The surface that the nanobody covered on its target, a putative quinol monooxygenase, ran from a helical face across a short loop to a β-strand. It offered aromatic and aliphatic side chains, scattered charges, and backbone groups available for hydrogen bonding.

The target sequence was: MVSLMAIIRCKPGSVETVLGALLAVGDYVKAHEAGTLDYVVIRSTDDPSILITQERFADAAAMTAHNDGDGSKAFFSATIGLLGEVTVHVGDVVNAVSAKR

The starting nanobody was: QVQLVESGGGLVQAGDSLRLSCAASGRTLDYYVIAWFRQAPGKEREFVAAIIWSSGDTYYADSVRGRFTISKDNAKNTVNLRMNSLKSEDTAIYYCAAFRPFFSGGTSRRVQKYYWGQGTQVTVSS

Modelled complex:
């Protein structure tokens, strides 16, 4: 399993538009991307201009299909000119634990 | 590194046309988006138009759609902005920018960072 984290700085006044575009990616993932196992959208509590995604894929091919797919292309079209710096980190999942409740 | 030099700005009258050019150097533009932004006095820098270098796909802000045309010249490594039917509200410093979208190019770690030119002034008088 492969994990991806994106840290997205939005330009002033654009955070809600970018957030809406990220949520639309989530809708596309749910409808079309069986290989995208998790897609989490996060607002930073310390800096309201920062949005974060935490994504998990069955394998590297599933991640490539997501990144090159129509959901991601629609995100680009909706957010061009609205983003500042974006940092992406990709890694293999070493361990995952959830507390049962 | 990508280096960008804008040219073609000037003073024109409302209704006139003007052509801006952006010369890029330093590396190949594969995977890059080349874009024009503008900044009017007292306002934030705003998106105008963009072209994806590899595909030639173009994008426009609503305020310029139908009046401005972005194009590229592969041989000269340049991007042009043809501005028709200019209005006083088009008065601004126009900046060329280049960046790689953070989702392109596969699985490796990426930082999406803009490279900027120095800007060229466009002034539209009535």
């Amino acid at each position: 399993m492969v994990s991806l984290m994106a840290i997205i700085r939005c330009k002033p006044g654009s955070v809600e538009t970018v957030l809406g575009a990220l949520l639309a990616v989530g809708d596309y993932v749910k409808a079309h991307e069986a290989g995208t196992l998790d897609y989490v959208v996060i607002r930073s509590t310390d800096d309201p201009s920062i949005l974060i995604t935490q994504e998990r894929f069955a394998d590297a091919a599933a991640m490539t299909a997501h990144n090159d797919g129509d959901g991601s292309k629609a995100f680009f079209s909706a957010t061009i000119g609205l983003l500042g710096e974006v940092t992406v980190h990709v890694g293999d999942v070493v361990n995952a634990v959830s507390a049962k409740r | 590194q990508v280096q960008l030099v804008e040219s073609g700005g000037g003073l024109v009258q409302a209704g006139d046309s003007l052509r801006l050019s952006c010369a890029a150097s330093g590396r190949t533009l594969d995977y890059y988006v080349i874009a024009w932004f503008r900044q009017a006095p007292g306002k934030e820098r705003e998106f105008v138009a963009a072209i994806i270098w590899s595909s030639g796909d173009t994008y426009y802000a609503d305020s310029v759609r139908g009046r401005f045309t972005i194009s590229k010249d592969n041989a000269k490594n340049t991007v042009n902005l043809r501005m028709n039917s200019l209005k006083s509200e088009d008065t601004a410093i126009y900046y060329c920018a280049a960046f790689r979208p953070f989702f392109s190019g596969g699985t490796s770690r990426r930082v999406q960072k803009y490279y900027w030119g120095q800007g060229t002034q466009v002034t539209v008088s009535s």

All structures and effects on binding described here were computed, not measured. Residues were numbered sequentially along each chain, not by an antibody scheme.

At the start, binder residues Val33, Ile52, Tyr59, Phe99, Pro101 and Phe103 gathered around the target's helical Phe76. The framework's Phe37 and Phe47 rested on the target loop at Gly81 and Ile80, respectively, while CDR3 followed the strand from target Glu85 to His89. This design was the first incumbent, the best so far, on which each mutant was built and against which it was judged.

After F103K and Q112W, the predicted affinity was lower. Binder residue 103 exchanged packing on target Phe76 for a salt bridge with Glu55 and hydrogen bonds to His66 and Asn67. The binder's Trp112 kept the backbone bond to target Val86 and reached Leu83, but its Pro101 left target Phe76. The polar gains may not have repaid the lost hydrophobic cover.

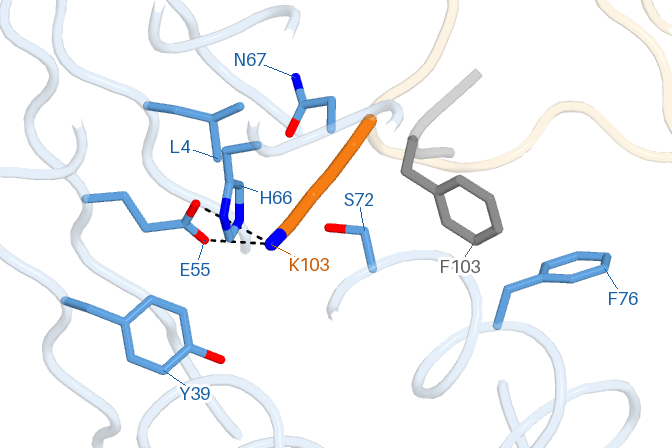
F103K near target Glu55, His66, Asn67 and Phe76, with the old side chain gray, the new one orange and target residues blue. Here and below, any dashes link polar atoms that lie close in one sampled model; the description keeps to bonds found in a majority of the models.

With Y59K and T107V in place, predicted binding fell sharply. Binder Tyr59 had lain against target Phe76 and Ser77, and binder Thr107 against target Met63. The mutant could not be placed reliably, although a flexible, charged lysine seemed a poor substitute for a ring beside a phenylalanine.

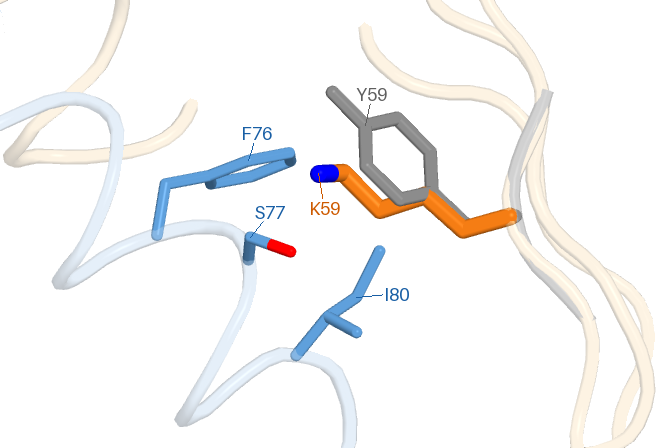
Y59K, laid onto the incumbent's pose, near target Phe76, Ser77 and Ile80.

Upon F102I, F103M and S108D, the complex was predicted to form less readily. In CDR3, Ile102 kept target Val86 and Val88 but lost Phe75, while Met103 moved from target Phe76 to Ser72. Binder residue 108 had no lasting contact either way. Binder Arg110 also lost its backbone bond to target Val88, leaving several possible causes.

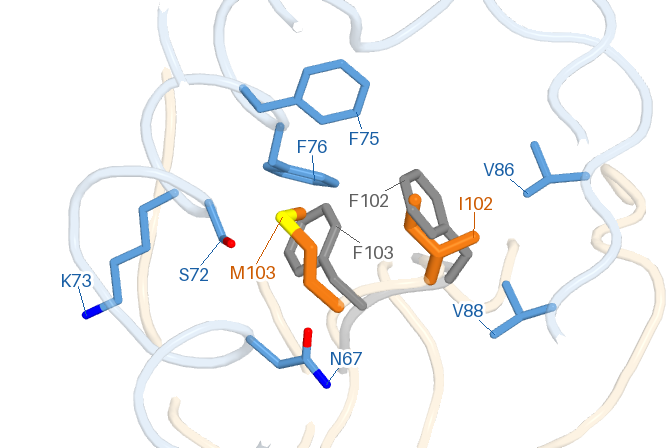
F102I and F103M near target Ser72, Phe75, Phe76, Val86 and Val88.

After Y59F and F102V, the expected affinity was lower. These mutations removed the hydroxyl from the binder ring beside target Phe76 and Ser77, and shortened the side chain spanning target Phe75, Val86 and Val88. Valine may have been too small for that gap, but the mutant's pose was uncertain.

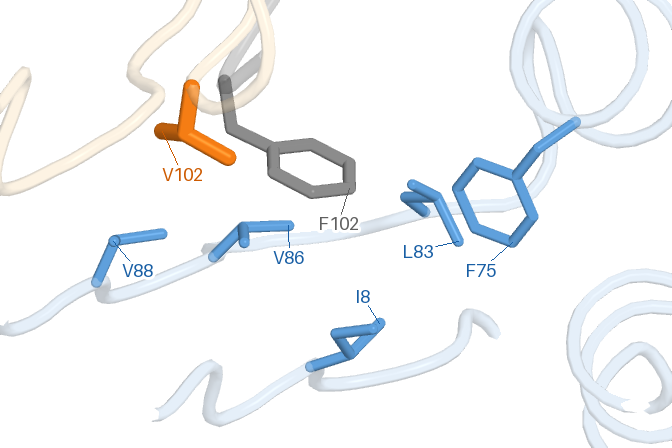
F102V near target Phe75, Val86 and Val88.

With F102P and F103I in place, modelled binding fell, again without a dependable pose. Both CDR3 rings, which had covered target Phe75, Phe76 and the strand valines, were gone. Proline also restricts the backbone and may have reshaped the loop.

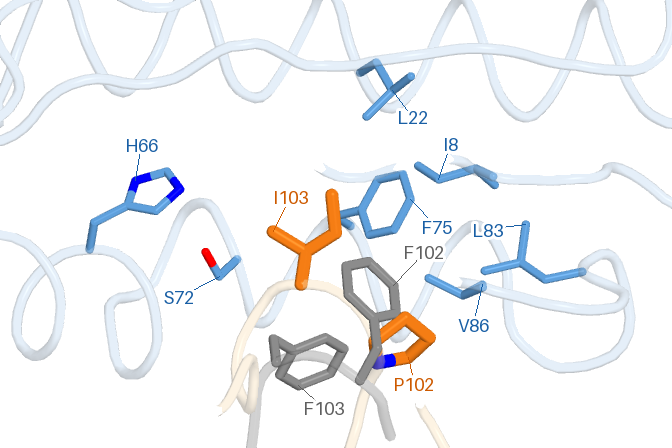
F102P and F103I near target Ser72, Phe75 and Val86.

Upon Q112N and K113V, the complex was predicted to form more readily, and this mutant became the incumbent. The binder's shorter Asn112 hydrogen bonded to the backbone of target Leu83 and Gly84, and its Val113 packed against target Glu85, where lysine had made no lasting contact. The backbone bonds to target Val88 and Val86 passed from binder residues 110 and 112 to Arg109 and Val111, while binder Arg110 gained a salt bridge with target Glu85. CDR3 had apparently slipped one residue along the strand into a better register.

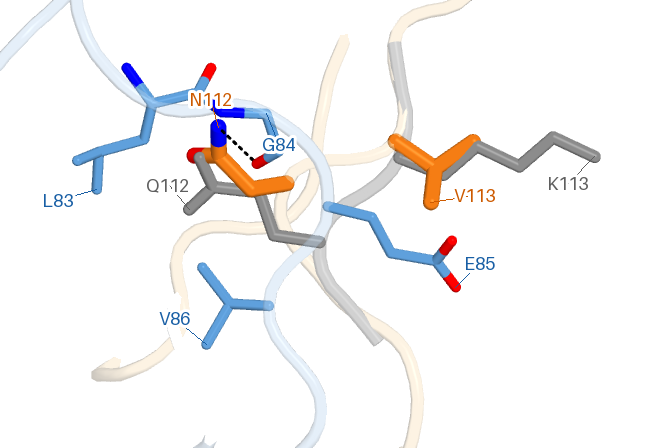
Q112N and K113V beside target Leu83, Gly84, Glu85 and Val86.

After V33N and N112L, the predicted affinity was much lower, and no trustworthy pose emerged. One mutation put a polar amide in CDR1 where valine had met target Phe76. The other removed the amide that bonded to the backbone of target Leu83 and Gly84. Either mismatch could have been responsible.

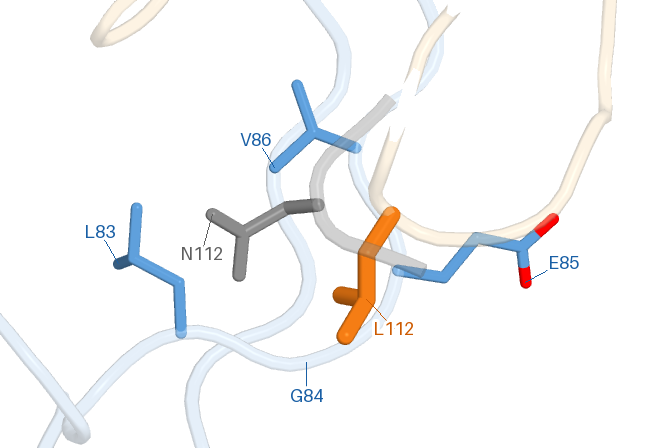
N112L beside target Leu83, Gly84 and Val86.

With I52F, F103M and R110K in place, predicted binding rose, and all three were carried forward. In CDR2, Ile52 had by then only grazed target Phe76, whereas the larger Phe52 packed against it. Binder residue 103 shifted from target Asn67 and Phe76 to Ser72 and Phe75, and binder Lys110 preserved the salt bridge with target Glu85. The new ring may have supplied the cover that residue 103 gave up.

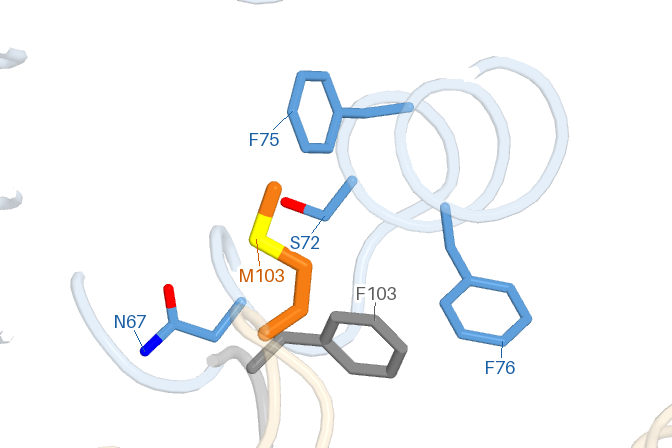
F103M among target Asn67, Ser72, Phe75 and Phe76.

Upon F99G and Y114H, the complex was predicted to form far less readily, and its geometry was unresolved. Binder Phe99 had bridged target Phe76 and Ile80, while binder Tyr114 had only brushed target Ile80 and Gly81. Removing the bridging side chain was plausibly the greater loss.

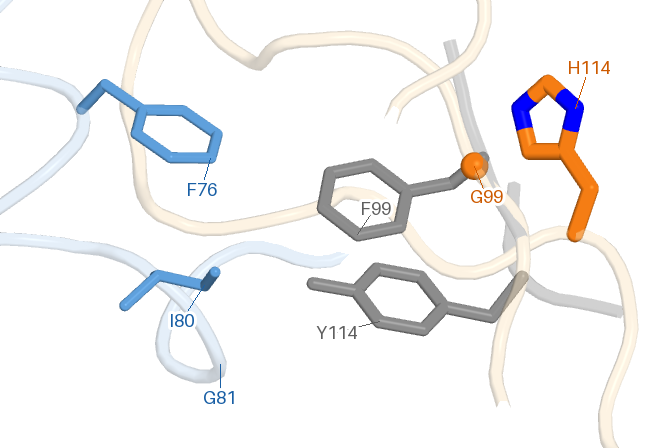
F99G and Y114H, laid onto the incumbent's pose, near target Phe76, Ile80 and Gly81.

After D57N and N112R, the computed affinity was much lower. The first mutation neutralized the CDR2 aspartate that formed a salt bridge with target Lys73. The second put a long cation where a compact amide had met the backbone of target Leu83 and Gly84. No reliable pose showed how the interface responded.

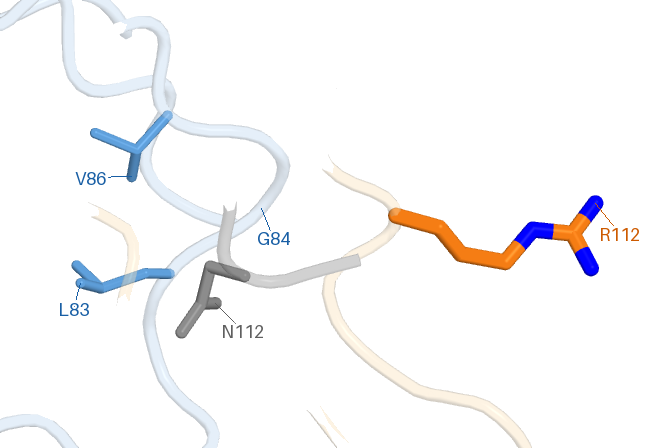
N112R, laid onto the incumbent's pose, beside target Leu83, Gly84 and Val86.

With F52L, M103F and T107G in place, expected binding fell. Binder Leu52 failed to maintain contact with target Phe76, although binder Phe103 kept target Ser72 and Phe75 and added Asn67. Binder residue 107 remained marginal near target Val90. The missing ring at position 52 offered the simplest explanation.

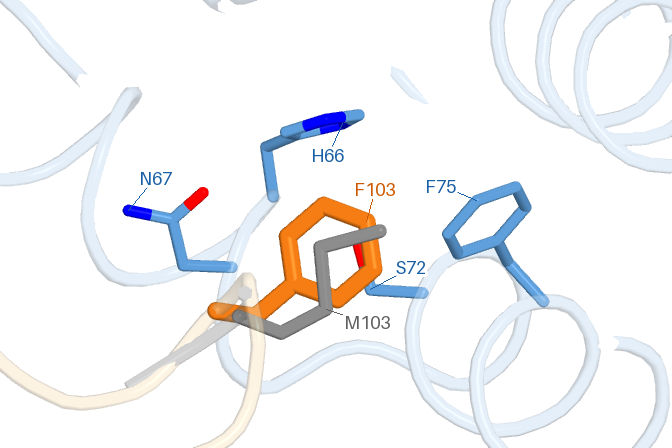
M103F near target Asn67, Ser72 and Phe75.

Upon F99P and F102L, the modelled complex formed far less readily and had no dependable pose. Binder Phe99 had covered target Phe76 and Ile80, and binder Phe102 had reached target Ala6, Ile8, Phe75, Val86 and Val88. Leucine preserved hydrophobic character, but proline both removed a ring and constrained CDR3.

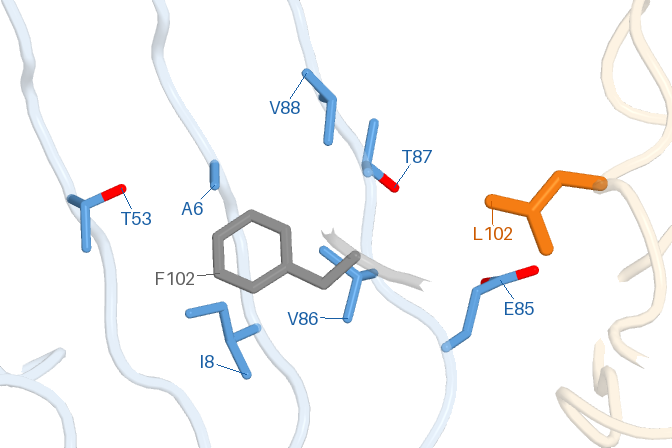
F102L, laid onto the incumbent's pose, near target Ala6, Ile8, Val86 and Val88.

After D57Y, F102W and S108N, the predicted affinity was much lower. The binder lost its salt bridge to target Lys73 and its Ser108 hydrogen bond to the backbone of target Val90. Its Trp102 now reached target Phe76 and Leu83, and its Met103 gained contacts, but its Val33, Tyr59 and Phe99 all left target Phe76. The bulky indole may have disturbed that cluster.

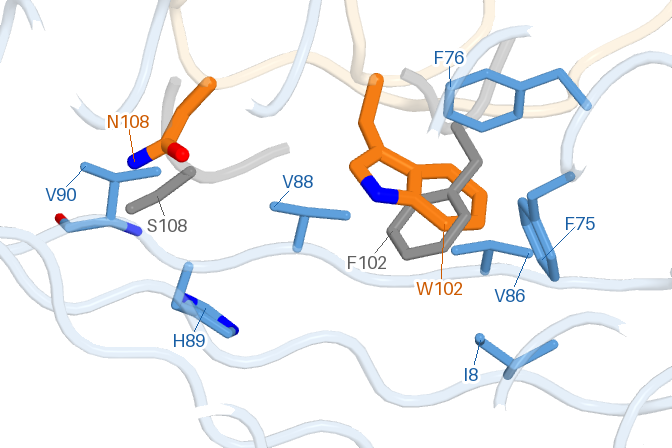
F102W and S108N near target Phe75, Phe76, Val88 and Val90.

With K110R, V111I and N112I in place, computed binding fell steeply, and the mutant could not be positioned with confidence. All three sat in the CDR3 segment facing target Leu83 to Val86. Arginine had paired with target Glu85 before, so suspicion fell on the added bulk at binder position 111 and the lost amide at 112.

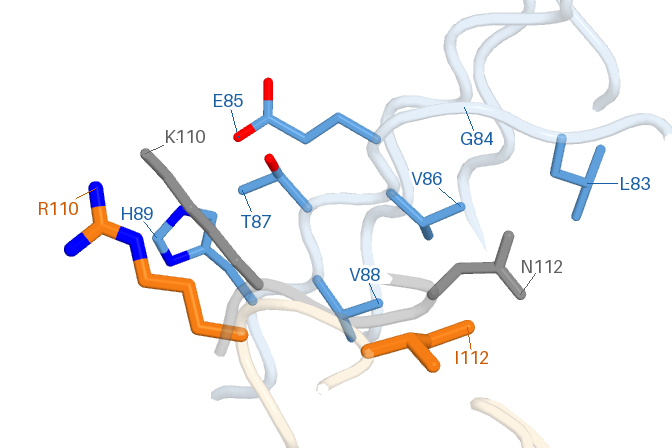
K110R and N112I along target Leu83 to His89.

Upon V33L and F99R, the complex was predicted to form far less readily. Both binder positions had packed on target Phe76, and residue 99 on Ile80 too. A larger side chain and a charge may have suited this nonpolar patch poorly, though the pose was too uncertain to tell.

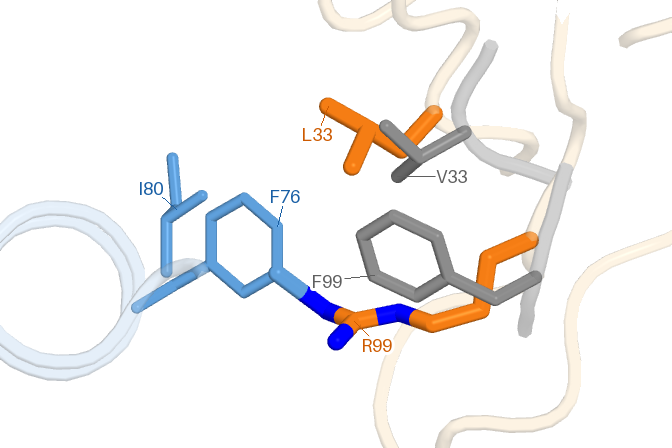
F99R and V33L near target Phe76 and Ile80.

After R100E, F102I and G106S, the predicted affinity was higher, giving a new incumbent. Binder Ile102 held target Ile8, Phe75 and Val86 while giving up Ala6 and Val88, and binder Met103 added target Asn67 and Phe76. Neither Glu100 nor Ser106 of the binder made a lasting contact. Unlike in the earlier mutant with Ile102 and Met103, the pair covered both target phenylalanines, suggesting that context mattered.

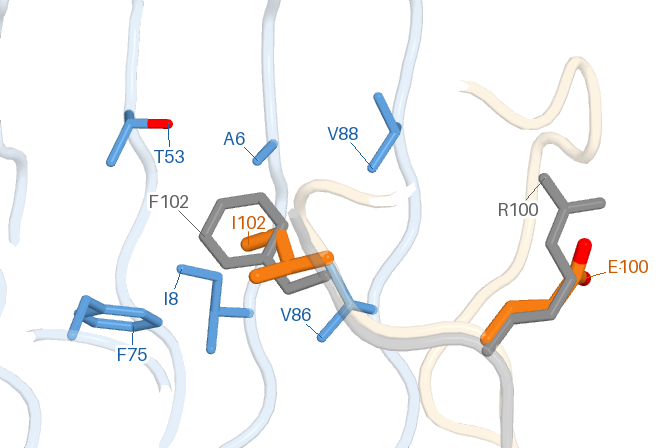
F102I and R100E, with target Ile8, Phe75, Val86 and Val88.

With F52Y, Y59F and N112D in place, predicted binding fell sharply, leaving no credible pose. One CDR2 ring beside target Phe76 gained a hydroxyl and the other lost one. Aspartate at binder position 112, unlike asparagine, could not donate a side-chain hydrogen bond to the target backbone at Leu83 and Gly84.

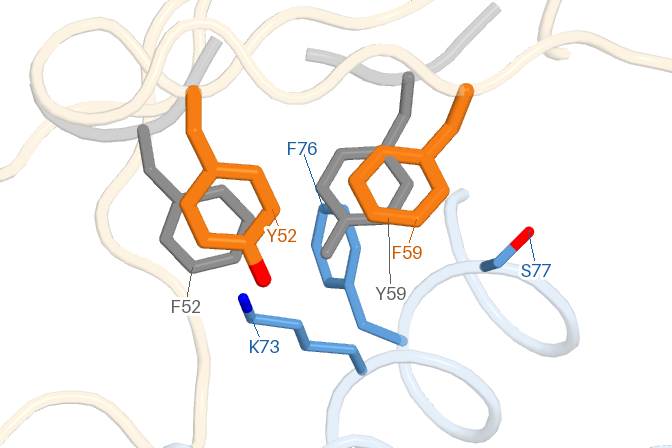
Y59F and F52Y near target Lys73, Phe76 and Ser77.

Upon T28S and T107G, the complex was predicted to form more readily, and both mutations were kept. Neither binder position, in CDR1 and CDR3 respectively, held a lasting target contact before or after, and binder Lys110 lost its salt bridge with target Glu85. The contacts did not explain the gain.

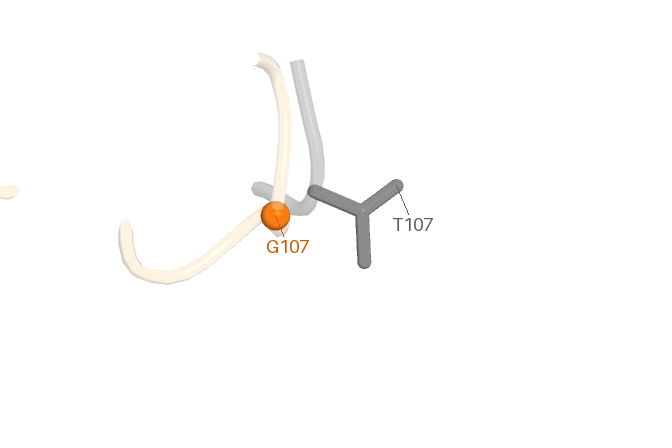
T107G, with no target residue close enough to be drawn.

After A50V, F52M and V111H, the expected affinity was much lower, and the pose was indeterminate. Binder Ala50 and Phe52 had both packed on target Phe76, while binder Val111 had paired with target Val86 through backbone and side chain. Reshaping both regions may have spoiled their fit.

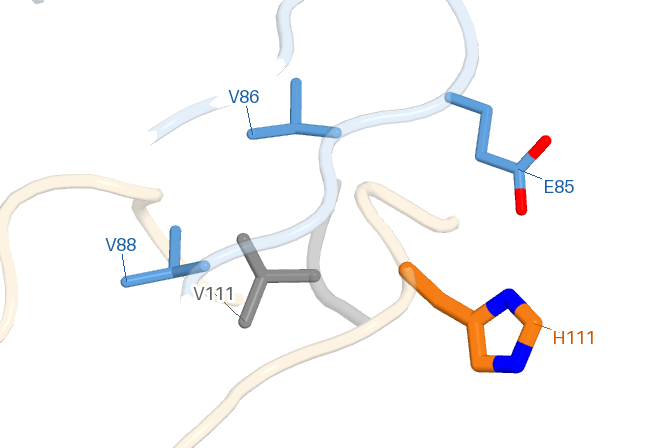
V111H beside target Glu85, Val86 and Val88.

The best design was therefore the incumbent carrying T28S, I52F, R100E, F102I, F103M, G106S, T107G, R110K, Q112N and K113V. Its modelled interface was confident, and its predicted binding was far better than at the start.

Its sequence was: QVQLVESGGGLVQAGDSLRLSCAASGRSLDYYVIAWFRQAPGKEREFVAAIFWSSGDTYYADSVRGRFTISKDNAKNTVNLRMNSLKSEDTAIYYCAAFEPIMSGSGSRKVNVYYWGQGTQVTVSS

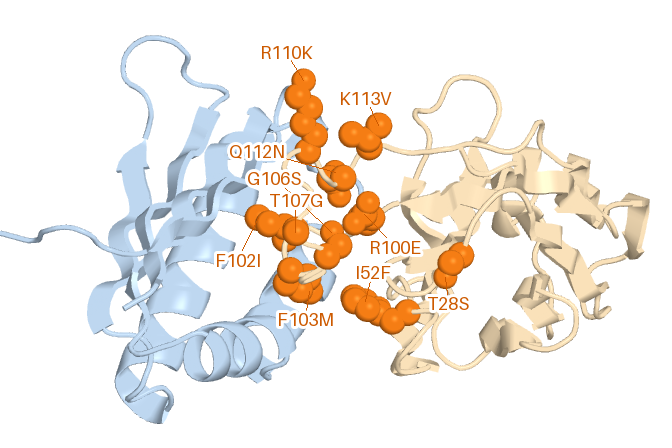
The final complex, with the target pale blue, the binder pale orange and side chains that differ from the start as orange spheres.

Because mutations always came in groups, the preferences at individual positions remained inferences. The predictions favored a nonpolar enclosure for target Phe76, built from the binder's aromatic Phe52, Tyr59 and Phe99 and its compact Val33, Ala50 and Pro101, with framework phenylalanines on the adjacent target loop. In the final context they favored binder Ile102 against target Ile8, Phe75 and Val86, flexible Met103 on the helical face, and acidic Asp57 opposite target Lys73. Along the strand, they favored backbone pairing of binder Arg109 and Val111 with target Val88 and Val86, packing of binder Lys110 and Val113 on target Glu85, and the small neutral amide of binder Asn112 at the backbone of target Leu83 and Gly84. They disfavored mutants that stripped rings from binder positions 52, 59 or 99, brought charge into the enclosure, enlarged Val33 or Val111, removed the charge of Asp57, or replaced Asn112 with a hydrophobic or charged side chain.